# Side-chain substitutions in a minibinder for an orotidine 5'-phosphate decarboxylase domain-containing protein

Target, an orotidine 5'-phosphate decarboxylase domain-containing protein (possibly a single domain of it): MNMFEREHGIIVACDVAIEKLEELVEKTYGIEGIVGYKIGANLAIEYGLKNIANEIKKYGLPIIYDHQKAGTDIPRMGEIFAKACKSAGMNAVIIFPQAGPNSEVAFIEAIKKYGMTPMVGGEMTHEAYLMEGGGFIRDDAPGEIYQIAVRNGVDYFILPGNKEEAIKKYHLLIANMMNEPKYCMPGIGKQGGEIERAFSILRGYNAYAIIGSSIYNSRDIEKSAKKFAEEAMKFE

Starting minibinder, 79 residues long: MQKYLVILFRKENPPELQKKVIELFKEFLKDNGIVDSKEEAEYVAKKFAEFLKQQPDFSGFDITPDSFDIFVVVILEGY

Predicted starting complex, target first:
């Protein structure tokens, strides 16, 4: 089952002040190819995640919570976190479970238990994330995270939209283990990723670009969102 | 002993065939894609190229090991 209306589209990242949130959603929700909204931790901390969801749930598209690295706590916190997200009205939750396989399994199970969709990431979009590039995350960890996610019934995977070799590798790893993986990709736009390049690698599979400031900081929000949505829909 | 999955991405794939390559690769992997060392990756690619050339939708394509990007990933057991 696909939580989005389309197989290819745009998820709008709403990293804006609360007074701009409804305008952003109102100007974009009716555009063909806009499939959902991602809410970050800064807005949730400042205004309360339930209040944010209440502002935008009337527009009828999925609301995704990105706690900016959920899944990095100890396993028993998975249920507490998932229950809070469900109570706030989230449809889906992003986790990057670098804290290890026990935490990953616990968070996936808890998110599913409360009727939300887990969306699992393994590699982020910035430089120096992995040890190879000078970061703190073991080079094999994202592949292991994706394997655990597949084995635990995850259908949605976060891939770094600006890292083409990573997209190829993780896509094929995941697609060899399951039939219909679905991909959501930050890093498109200001971080250098392009819909054409990323979606071409994923041809034949559901793919969504997560786009923030290129939409909400544009001179014309509606025009910018429409442009990205049209690019994504070319892959249908 | 550490096991590795060899993953092959076909570089120049007609768009309508991308999913079929993945499905055929899954079938191939049952016997051939899990190896004891990273050094076996090119041999696996050679065998997959031969396998793929024998498939009905691919018999007209010039397929060699160089048709693939090759990735090697650690197989995680459990969880």
């Amino acid at each position: 089952m696909n939580m989005f209306e389309r197989e290819h589209g745009i998820i709008v990242a709403c990293d804006v002040a609360i007074e701009k949130l409804e305008e952003l959603v109102e100007k974009t929700y009716g555009i063909e190819g806009i499939v959902g909204y991602k809410i970050g931790a800064n807005l949730a901390i400042e205004y309360g995640l339930k209040n944010i969801a209440n502002e935008i749930k009337k527009y009828g598209l999925p609301i995704i919570y990105d706690h900016q690295k959920a899944g990095t706590d100890i396993p028993r916190m998975g249920e507490i976190f998932a229950k809070a997200c469900k109570s706030a009205g989230m449809n889906a939750v992003i986790i990057f479970p670098q804290a290890g396989p026990n935490s990953e399994v616990a968070f996936i199970e808890a998110i599913k238990k409360y009727g939300m969709t887990p969306m699992v990431g393994g590699e982020m979009t910035h430089e120096a994330y992995l040890m190879e590039g000078g970061g703190f995350i073991r080079d094999d960890a994202p592949g292991e995270i994706y394997q655990i996610a597949v084995r635990n019934g995850v259908d949605y995977f976060i891939l770094p939209g600006n890292k083409e070799e990573a997209i190829k590798k993780y896509h094929l790893l995941i697609a060899n283990m399951m039939n219909e993986p679905k991909y959501c990709m930050p890093g498109i736009g200001k971080q250098g990723g392009e819909i054409e390049r990323a979606f071409s690698i994923l041809r034949g599979y559901n793919a969504y670009a997560i786009i923030g400031s290129s939409i909400y900081n544009s001179r014309d929000i509606e025009k910018s969102a429409k442009k990205f949505a049209e690019e994504a829909m070319k892959f249908e | 002993m550490q096991k590795y999955l060899v993953i092959l991405f076909r570089k120049e794939n007609p768009p309508e065939l991308q999913k079929k390559v993945i499905e055929l690769f899954k079938e191939f992997l049952k016997d051939n894609g899990i190896v004891d060392s990273k050094e076996e990756a090119e041999y696996v690619a050679k065998k997959f190229a031969e396998f793929l050339k024998q498939q009905p939708d691919f018999s007209g394509f010039d397929i060699t090991p160089d048709s693939f990007d090759i990735f090697v990933v650690v197989i995680l057991e459990g969880y």

The site on the target is mostly helical. Hydrophobic Leu172, Leu173 and Ile201 lie near charged Glu165, Lys168 and Lys169. Another stretch presents Asp140, Glu144, Gln147, Ile148 and Arg151, while a loop supplies Arg203, Gly204 and Tyr205.

All structures and binding outcomes here are computed predictions, with no experimental measurements behind them. Every substitution is made in the binder, and each design is compared with the parent sequence, meaning the best design up to that point.

## Design 1: V73E

Problem: Does V73E improve predicted binding, or is it a liability?

Solution: It's a predicted liability. A small hydrophobic side chain in the binder's second strand becomes a negatively charged one. Neither version can be placed reliably on the target, so contacts cannot explain the difference.

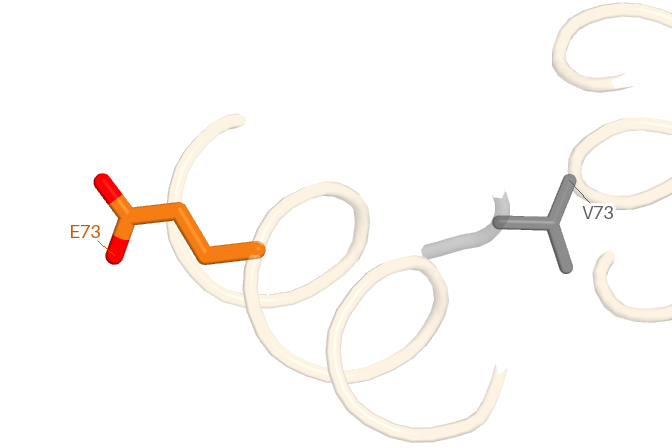
V73E, with the old binder overlaid on the new pose; close-ups show old side chains in gray, new ones in orange and any target residues in blue. The close-ups each come from a single predicted structure, whose polar contacts are dashed; the text follows the consensus of the predictions, so the two can differ.

## Design 2: F9W and F25L

Problem: Is modelled binding diminished in the variant carrying F9W and F25L?

Solution: Yes, modelled binding is diminished. One aromatic side chain grows in the binder's first strand, and another gives way to leucine in its first helix. With no dependable complex before or after, the cause remains open.

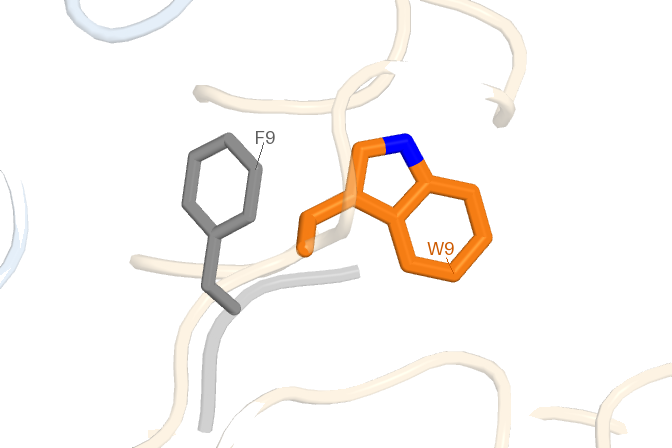
F9W, with the old binder superimposed on the new pose.

## Design 3: V74Y

Problem: Assume V74Y is introduced. Is binding to the target predicted to drop?

Solution: Yes, it's predicted to drop. Tyrosine puts a large ring in place of a compact valine in the binder's second strand. The binder's placement stays uncertain, so no particular contact can be blamed.

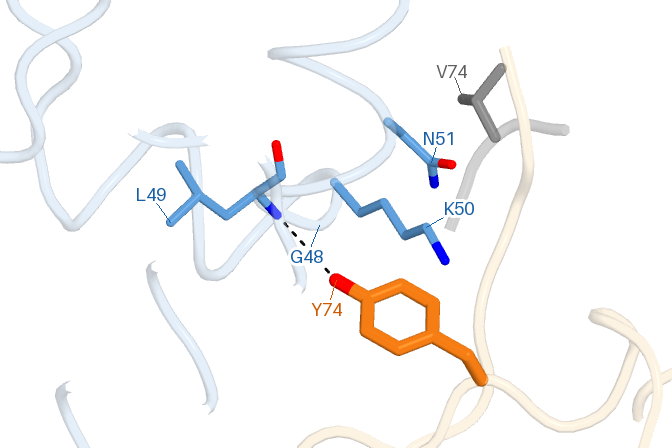
V74Y with target Gly48, Leu49, Lys50 and Asn51, the old binder overlaid on the new pose.

## Design 4: I22V and K26I

Problem: Can I22V with K26I be regarded as beneficial for predicted engagement of the target?

Solution: No, the pair is predicted to be detrimental. In the binder's first helix, position 22 loses a methyl group and position 26 trades a positive charge for a branched hydrocarbon. Again, there is no trustworthy interface from which to infer a reason.

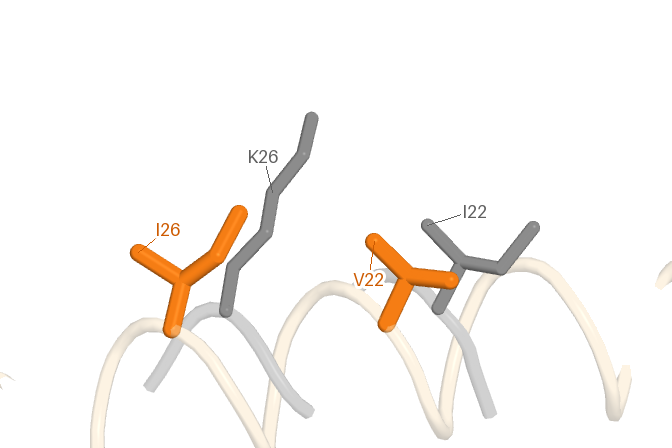
K26I and I22V, with the old binder superimposed on the new pose.

## Design 5: K26V

Problem: Is K26V expected to improve binding, or to be a liability?

Solution: It's expected to be a liability, and the starting design remains the parent sequence. This time binder Lys26 is replaced alone. Valine generally suits helices less well than lysine, as does isoleucine, but that is only a possible explanation while the binding geometry is unresolved.

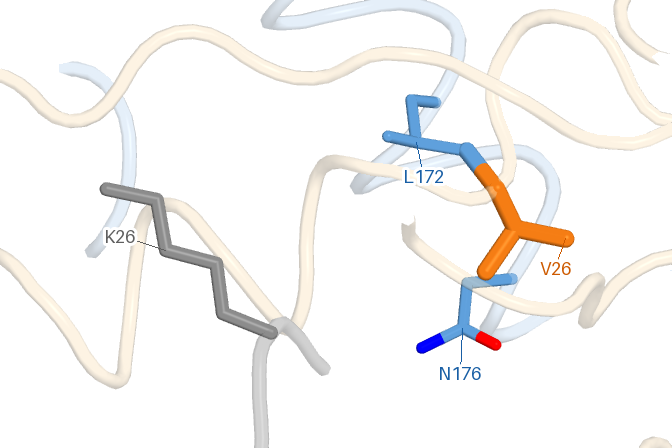
K26V with target Leu172 and Asn176, the old binder overlaid on the new pose.

## Design 6: I7L

Problem: Is computed binding diminished in the I7L variant?

Solution: No; computed binding is greatly enhanced, and I7L is carried forward. With Ile7 in its first strand, the binder has no reliable placement. With Leu7 it settles onto the site, and the new side chain nestles against target Leu172 and Leu173.

Leucine and isoleucine are the same size, but leucine branches one carbon farther from the backbone. The gain therefore probably reflects a better fit in shape to this hydrophobic patch.

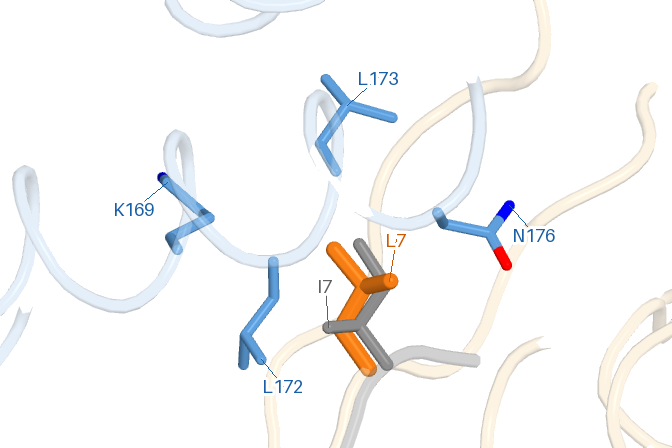
I7L with target Lys169, Leu172, Leu173 and Asn176.

## Design 7: I22W and L76F

Problem: Assume I22W and L76F are introduced together. Is binding predicted to drop?

Solution: Yes, it's predicted to drop sharply. Binder Ile22 rests against target His171, Leu172, Ala175 and Tyr205, whereas Trp22 only grazes Leu172 and Tyr205. In a binder loop, Phe76 keeps the backbone hydrogen bonds to target Gln147 and Arg151, but lies against Asp140 and Glu144 where leucine meets Glu144 and Ile148.

Binder Lys19 also loses its contacts with target Glu180 and Tyr205, and binder Lys26 its hydrogen bond to the Ala175 backbone. Excess bulk may displace the first helix, though the two substitutions cannot be judged separately.

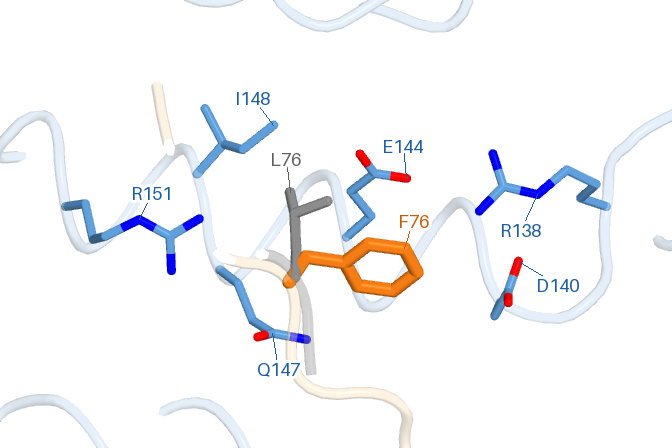
L76F with target Asp140, Glu144, Gln147, Ile148 and Arg151.

## Design 8: V73Q

Problem: Can V73Q be regarded as beneficial for modelled engagement of the target?

Solution: No, it is modelled as highly detrimental. Binder Val73 sits against target Lys169, and with glutamine there the complex is no longer predicted with confidence. Lysine has a long hydrocarbon stem, which plausibly favors a small nonpolar neighbor. Valine also suits strands, which could help explain the earlier V73E result as well.

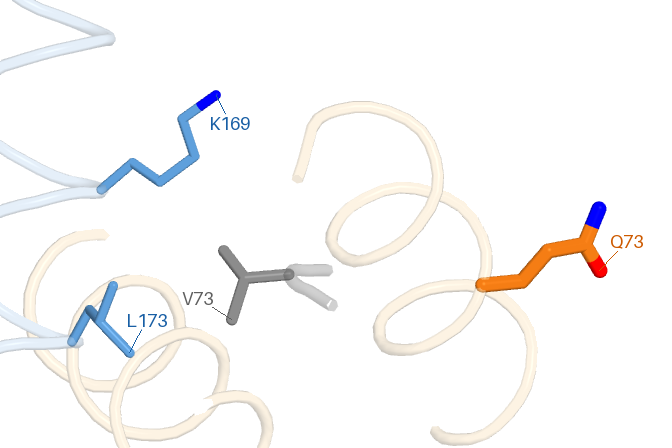
V73Q with target Lys169 and Leu173, the variant overlaid on the parent sequence's pose.

## Design 9: F71A

Problem: Does F71A improve computed binding, or is it a liability?

Solution: It's a severe liability for computed binding. From the binder's second strand, Phe71 reaches target Glu165, Lys168, Lys169 and Leu172. The alanine variant has no well-defined placement. The ring probably fills the space between Leu172 and the stems of the charged residues, which a methyl group cannot span.

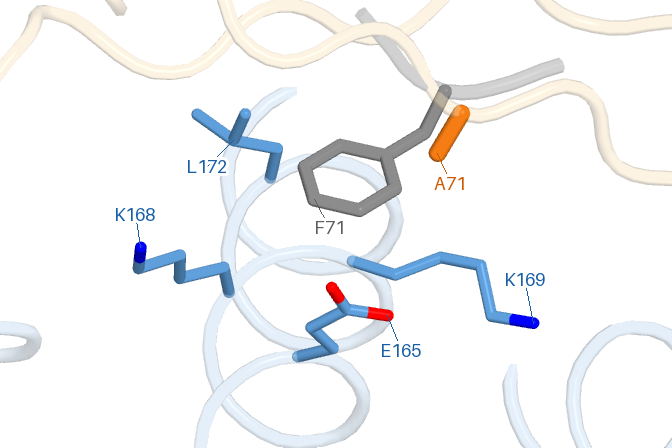
F71A with target Glu165, Lys168, Lys169 and Leu172.

## Design 10: V74R and G78Y

Problem: Is predicted binding diminished in the variant with V74R and G78Y?

Solution: Yes, predicted binding is greatly diminished. Binder Val74 contacts target Asp140 and makes a backbone hydrogen bond to Gln147, while the backbone of binder Gly78, in a loop, bonds to target Arg151. The variant cannot be positioned reliably, even though arginine might seem a natural partner for Asp140. Added bulk or the loss of glycine's flexibility could be responsible.

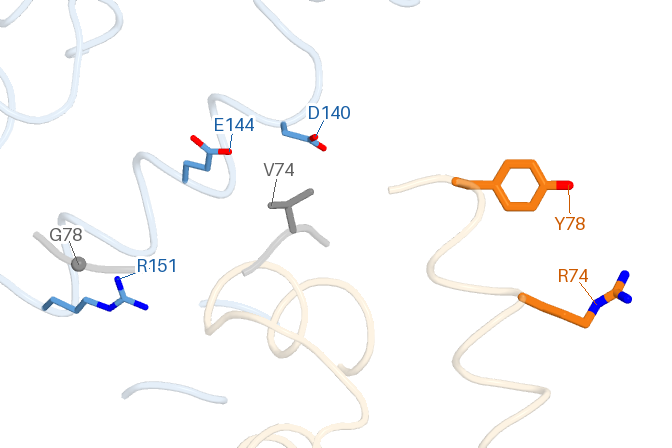
V74R and G78Y with target Asp140, Glu144 and Arg151, the variant overlaid on the parent sequence's pose.

## Design 11: I75T and L76K

Problem: Suppose I75T and L76K are introduced. Is binding predicted to drop?

Solution: Yes, a drop is predicted. Binder loop position 75 only brushes target Gln147, whether it holds isoleucine or threonine. Binder Lys76 retains leucine's contacts with target Glu144 and Ile148, keeps the backbone hydrogen bonds and adds a salt bridge to Glu144. Binder Lys19 also gains contact with target Gly204.

These contacts do not explain the decline. One possibility is that drawing a charge out of water beside Ile148 costs more than the salt bridge returns, but I75T may also contribute.

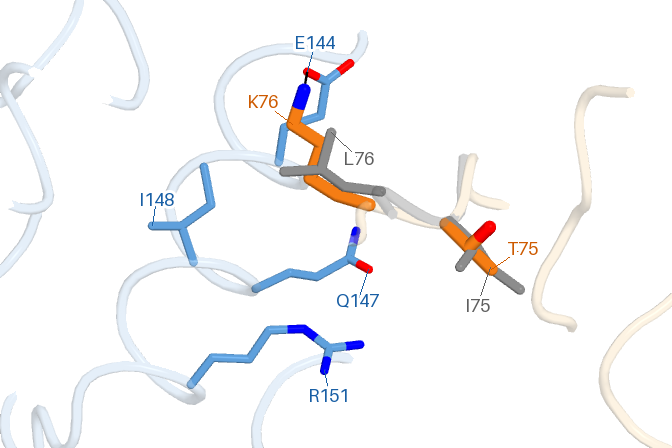
L76K and I75T with target Glu144, Gln147, Ile148 and Arg151.

## Design 12: L5Q

Problem: Can L5Q be expected to benefit engagement of the target?

Solution: No, it is expected to be detrimental. Leu5, in the binder's first strand, makes only glancing contact with target Leu173 and Asn176, and Gln5 forms a hydrogen bond to Asn176. Elsewhere, however, binder Phe71 loses contact with target Glu165, and the backbones of binder Gly78 and Tyr79 lose their bonds to target Arg151 and Asn152. The new bond seems to come with an unfavorable shift in the binder's seating.

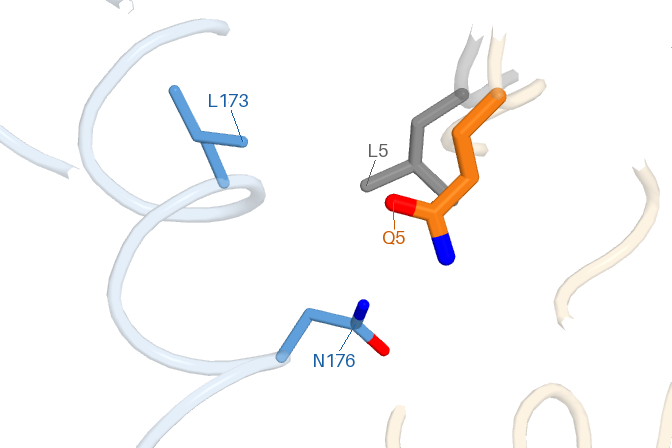
L5Q with target Leu173 and Asn176.

## Design 13: K19N and D69W

Problem: Do K19N and D69W improve predicted binding, or are they a liability?

Solution: Together they are a major predicted liability. Lys19, in the binder's first helix, forms a salt bridge with target Glu180 and leans on Tyr205. Asp69, in its second strand, pairs with target Lys168, although it also lies near the like charge of Glu165.

The variant has no dependable binding geometry. Removing these salt bridges may outweigh any relief from repulsion, or tryptophan may simply not fit.

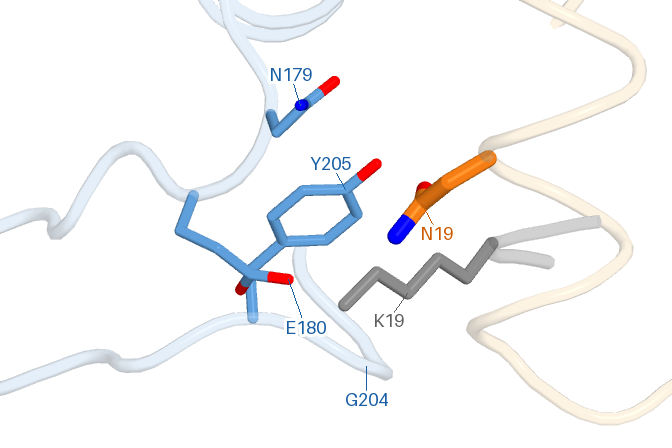
K19N with target Asn179, Glu180, Gly204 and Tyr205, the variant overlaid on the parent sequence's pose.

## Design 14: F71E

Problem: Is modelled binding diminished in the F71E variant?

Solution: Yes, modelled binding is strongly diminished. The broad contact made by binder Phe71 shrinks to a light touch between Glu71 and target Lys169. Binder Phe9 also parts from target Ile201, and binder Ile22 from target His171. Taken with F71A, this suggests that the position needs a large nonpolar surface, despite the positive charges nearby.

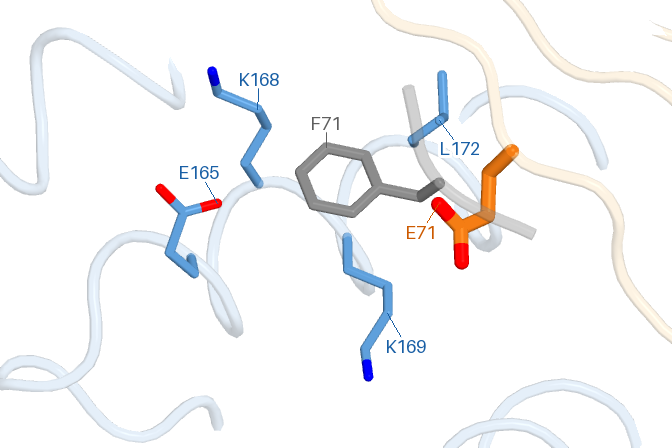
F71E with target Glu165, Lys168, Lys169 and Leu172.

## Design 15: F9L and L29Y

Problem: Assume F9L and L29Y are both introduced. Is binding predicted to drop?

Solution: Yes, it's predicted to drop. Binder Phe9 meets target Lys168, Leu172 and Ile201, but Leu9 reaches only Lys168. In the binder's first helix, Leu29 touches target Asn176, whereas Tyr29 finds no consistent partner. Binder Phe71 loses target Glu165, while binder Lys19 gains target Gly204. Reduced hydrophobic coverage is a plausible cause, though neither substitution is tested alone.

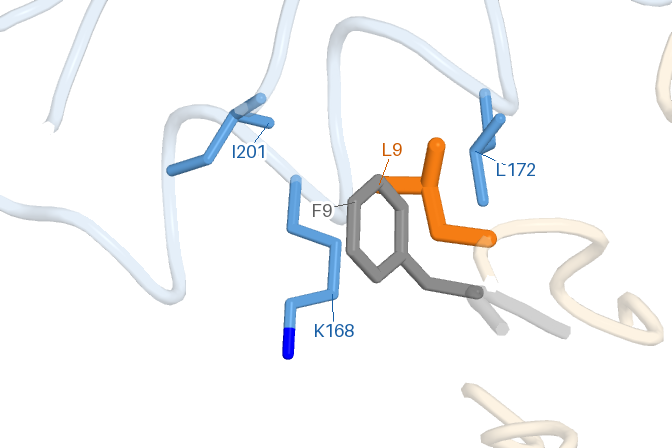
F9L with target Lys168, Leu172 and Ile201.

## Design 16: V74P

Problem: Can V74P be regarded as beneficial for predicted engagement of the target?

Solution: Yes, the predicted benefit is large, and V74P joins I7L in the parent sequence. Like valine, binder Pro74 contacts target Asp140 and makes a backbone hydrogen bond to Gln147. The gains lie elsewhere: binder Gln18 bonds to the backbone of target Ile201, and binder Lys19 rests against target Gly204 and bonds to its backbone.

Proline often disrupts strands, but here it may hold the backbone in a shape suited to the site. The Gly204 contacts are unlikely to be the whole explanation, since they also appear in designs that fare worse.

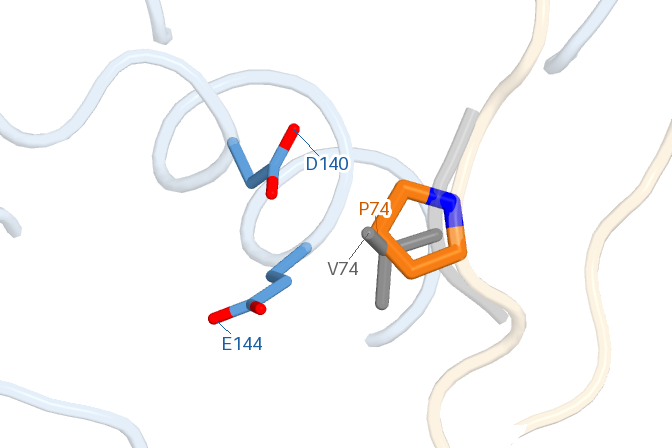
V74P with target Asp140 and Glu144.

## Design 17: F9W and F25L

Problem: With Leu7 and Pro74 now in the binder, do F9W and F25L improve computed binding, or are they a liability?

Solution: They improve computed binding, and both are carried forward. Binder Trp9 meets target Lys168, Leu172 and Ile201 just as phenylalanine does, perhaps covering them more fully. Binder Leu25 lightly touches target Leu172, where Phe25 has no lasting contact. The hydrogen bond from binder Lys26 to the target Ala175 backbone is lost.

The credit belongs to the pair. The same pair makes the starting design worse, so its value depends on the surrounding sequence.

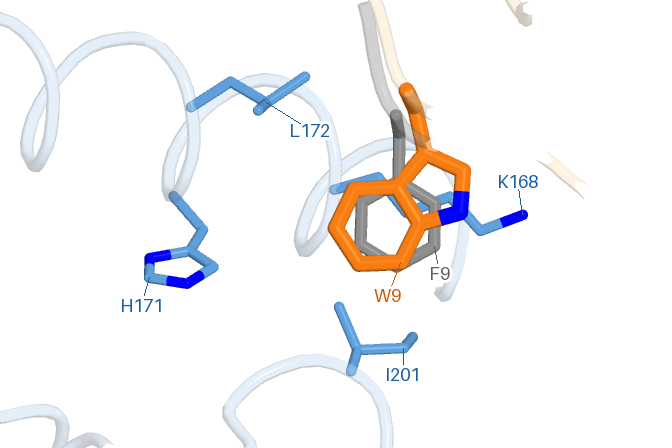
F9W with target Lys168, His171, Leu172 and Ile201.

## Design 18: W9Q and K19T

Problem: Is predicted binding diminished in the variant with W9Q and K19T?

Solution: Yes, predicted binding is greatly diminished. Binder Gln9 keeps tryptophan's contact with target Lys168 but gives up Leu172 and Ile201. Binder Thr19 merely skims target Arg203, losing lysine's hold on Gly204 and Tyr205.

Binder Ile22, Phe71 and Val73 also lose contacts, while binder Leu7 gains target Asn176 and binder Lys26 regains its bond to Ala175. The smaller side chains together appear to loosen much of the interface.

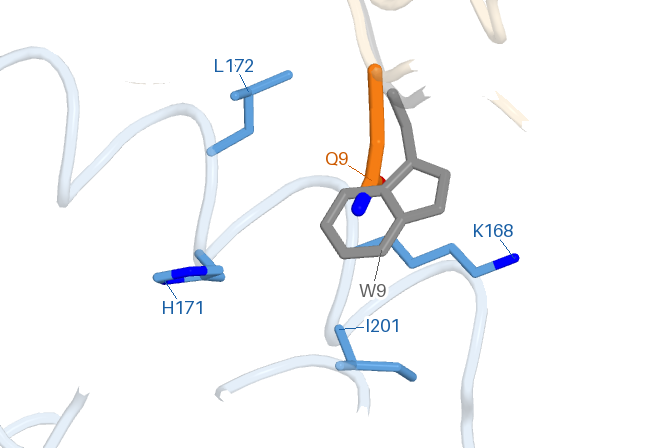
W9Q with target Lys168, His171, Leu172 and Ile201.

## What the target wants from a binder

The best design overall carries I7L, F9W, F25L and V74P. It is predicted to bind far better than the starting design, and its interface is modelled with confidence.

Its sequence: MQKYLVLLWRKENPPELQKKVIELLKEFLKDNGIVDSKEEAEYVAKKFAEFLKQQPDFSGFDITPDSFDIFVVPILEGY

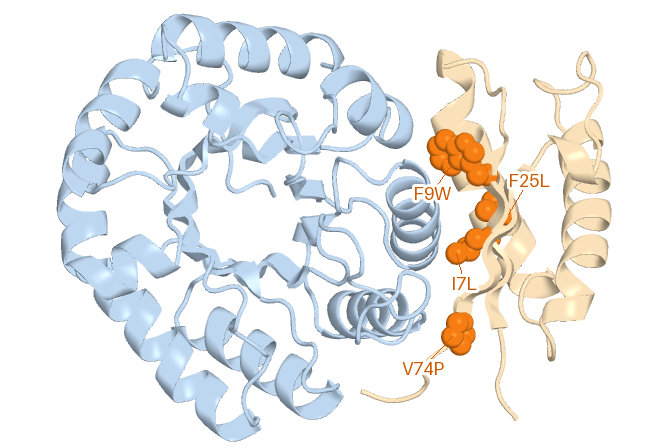
The whole final complex, with the target in pale blue, the binder in pale orange and the side chains changed by I7L, F9W, F25L and V74P as orange spheres.

The predictions favor well-fitted hydrophobic cover around target Leu172. On the binder, that means leucine at position 7, large aromatic rings at 9 and 71, and compact branched side chains at 22 and 73. The evidence is most direct for positions 7, 71 and 73, each of which is changed alone.

Around this center, the predictions favor proline at binder position 74 and retain leucine at 76 and glycine at 78, in a segment whose backbone bonds to target Gln147, Arg151 and Asn152. Polar side chains complete the modelled rim: binder Gln18 and Lys19 reach the target backbone at Ser200, Ile201 and Gly204, binder Lys26 bonds to target Asn179, and binder Asp69 pairs with target Lys168.

The predictions disfavor a tiny or acidic residue at binder position 71, polar replacements at 73 and glutamine at 5. With less certainty, because the evidence comes mostly from paired substitutions, they also disfavor bulky residues at 22, 74 or 78, smaller ones at 9 or 19, and lysine or phenylalanine at 76. An added hydrogen bond or salt bridge does not ensure better predicted binding, so each is best weighed against what happens across the rest of the interface.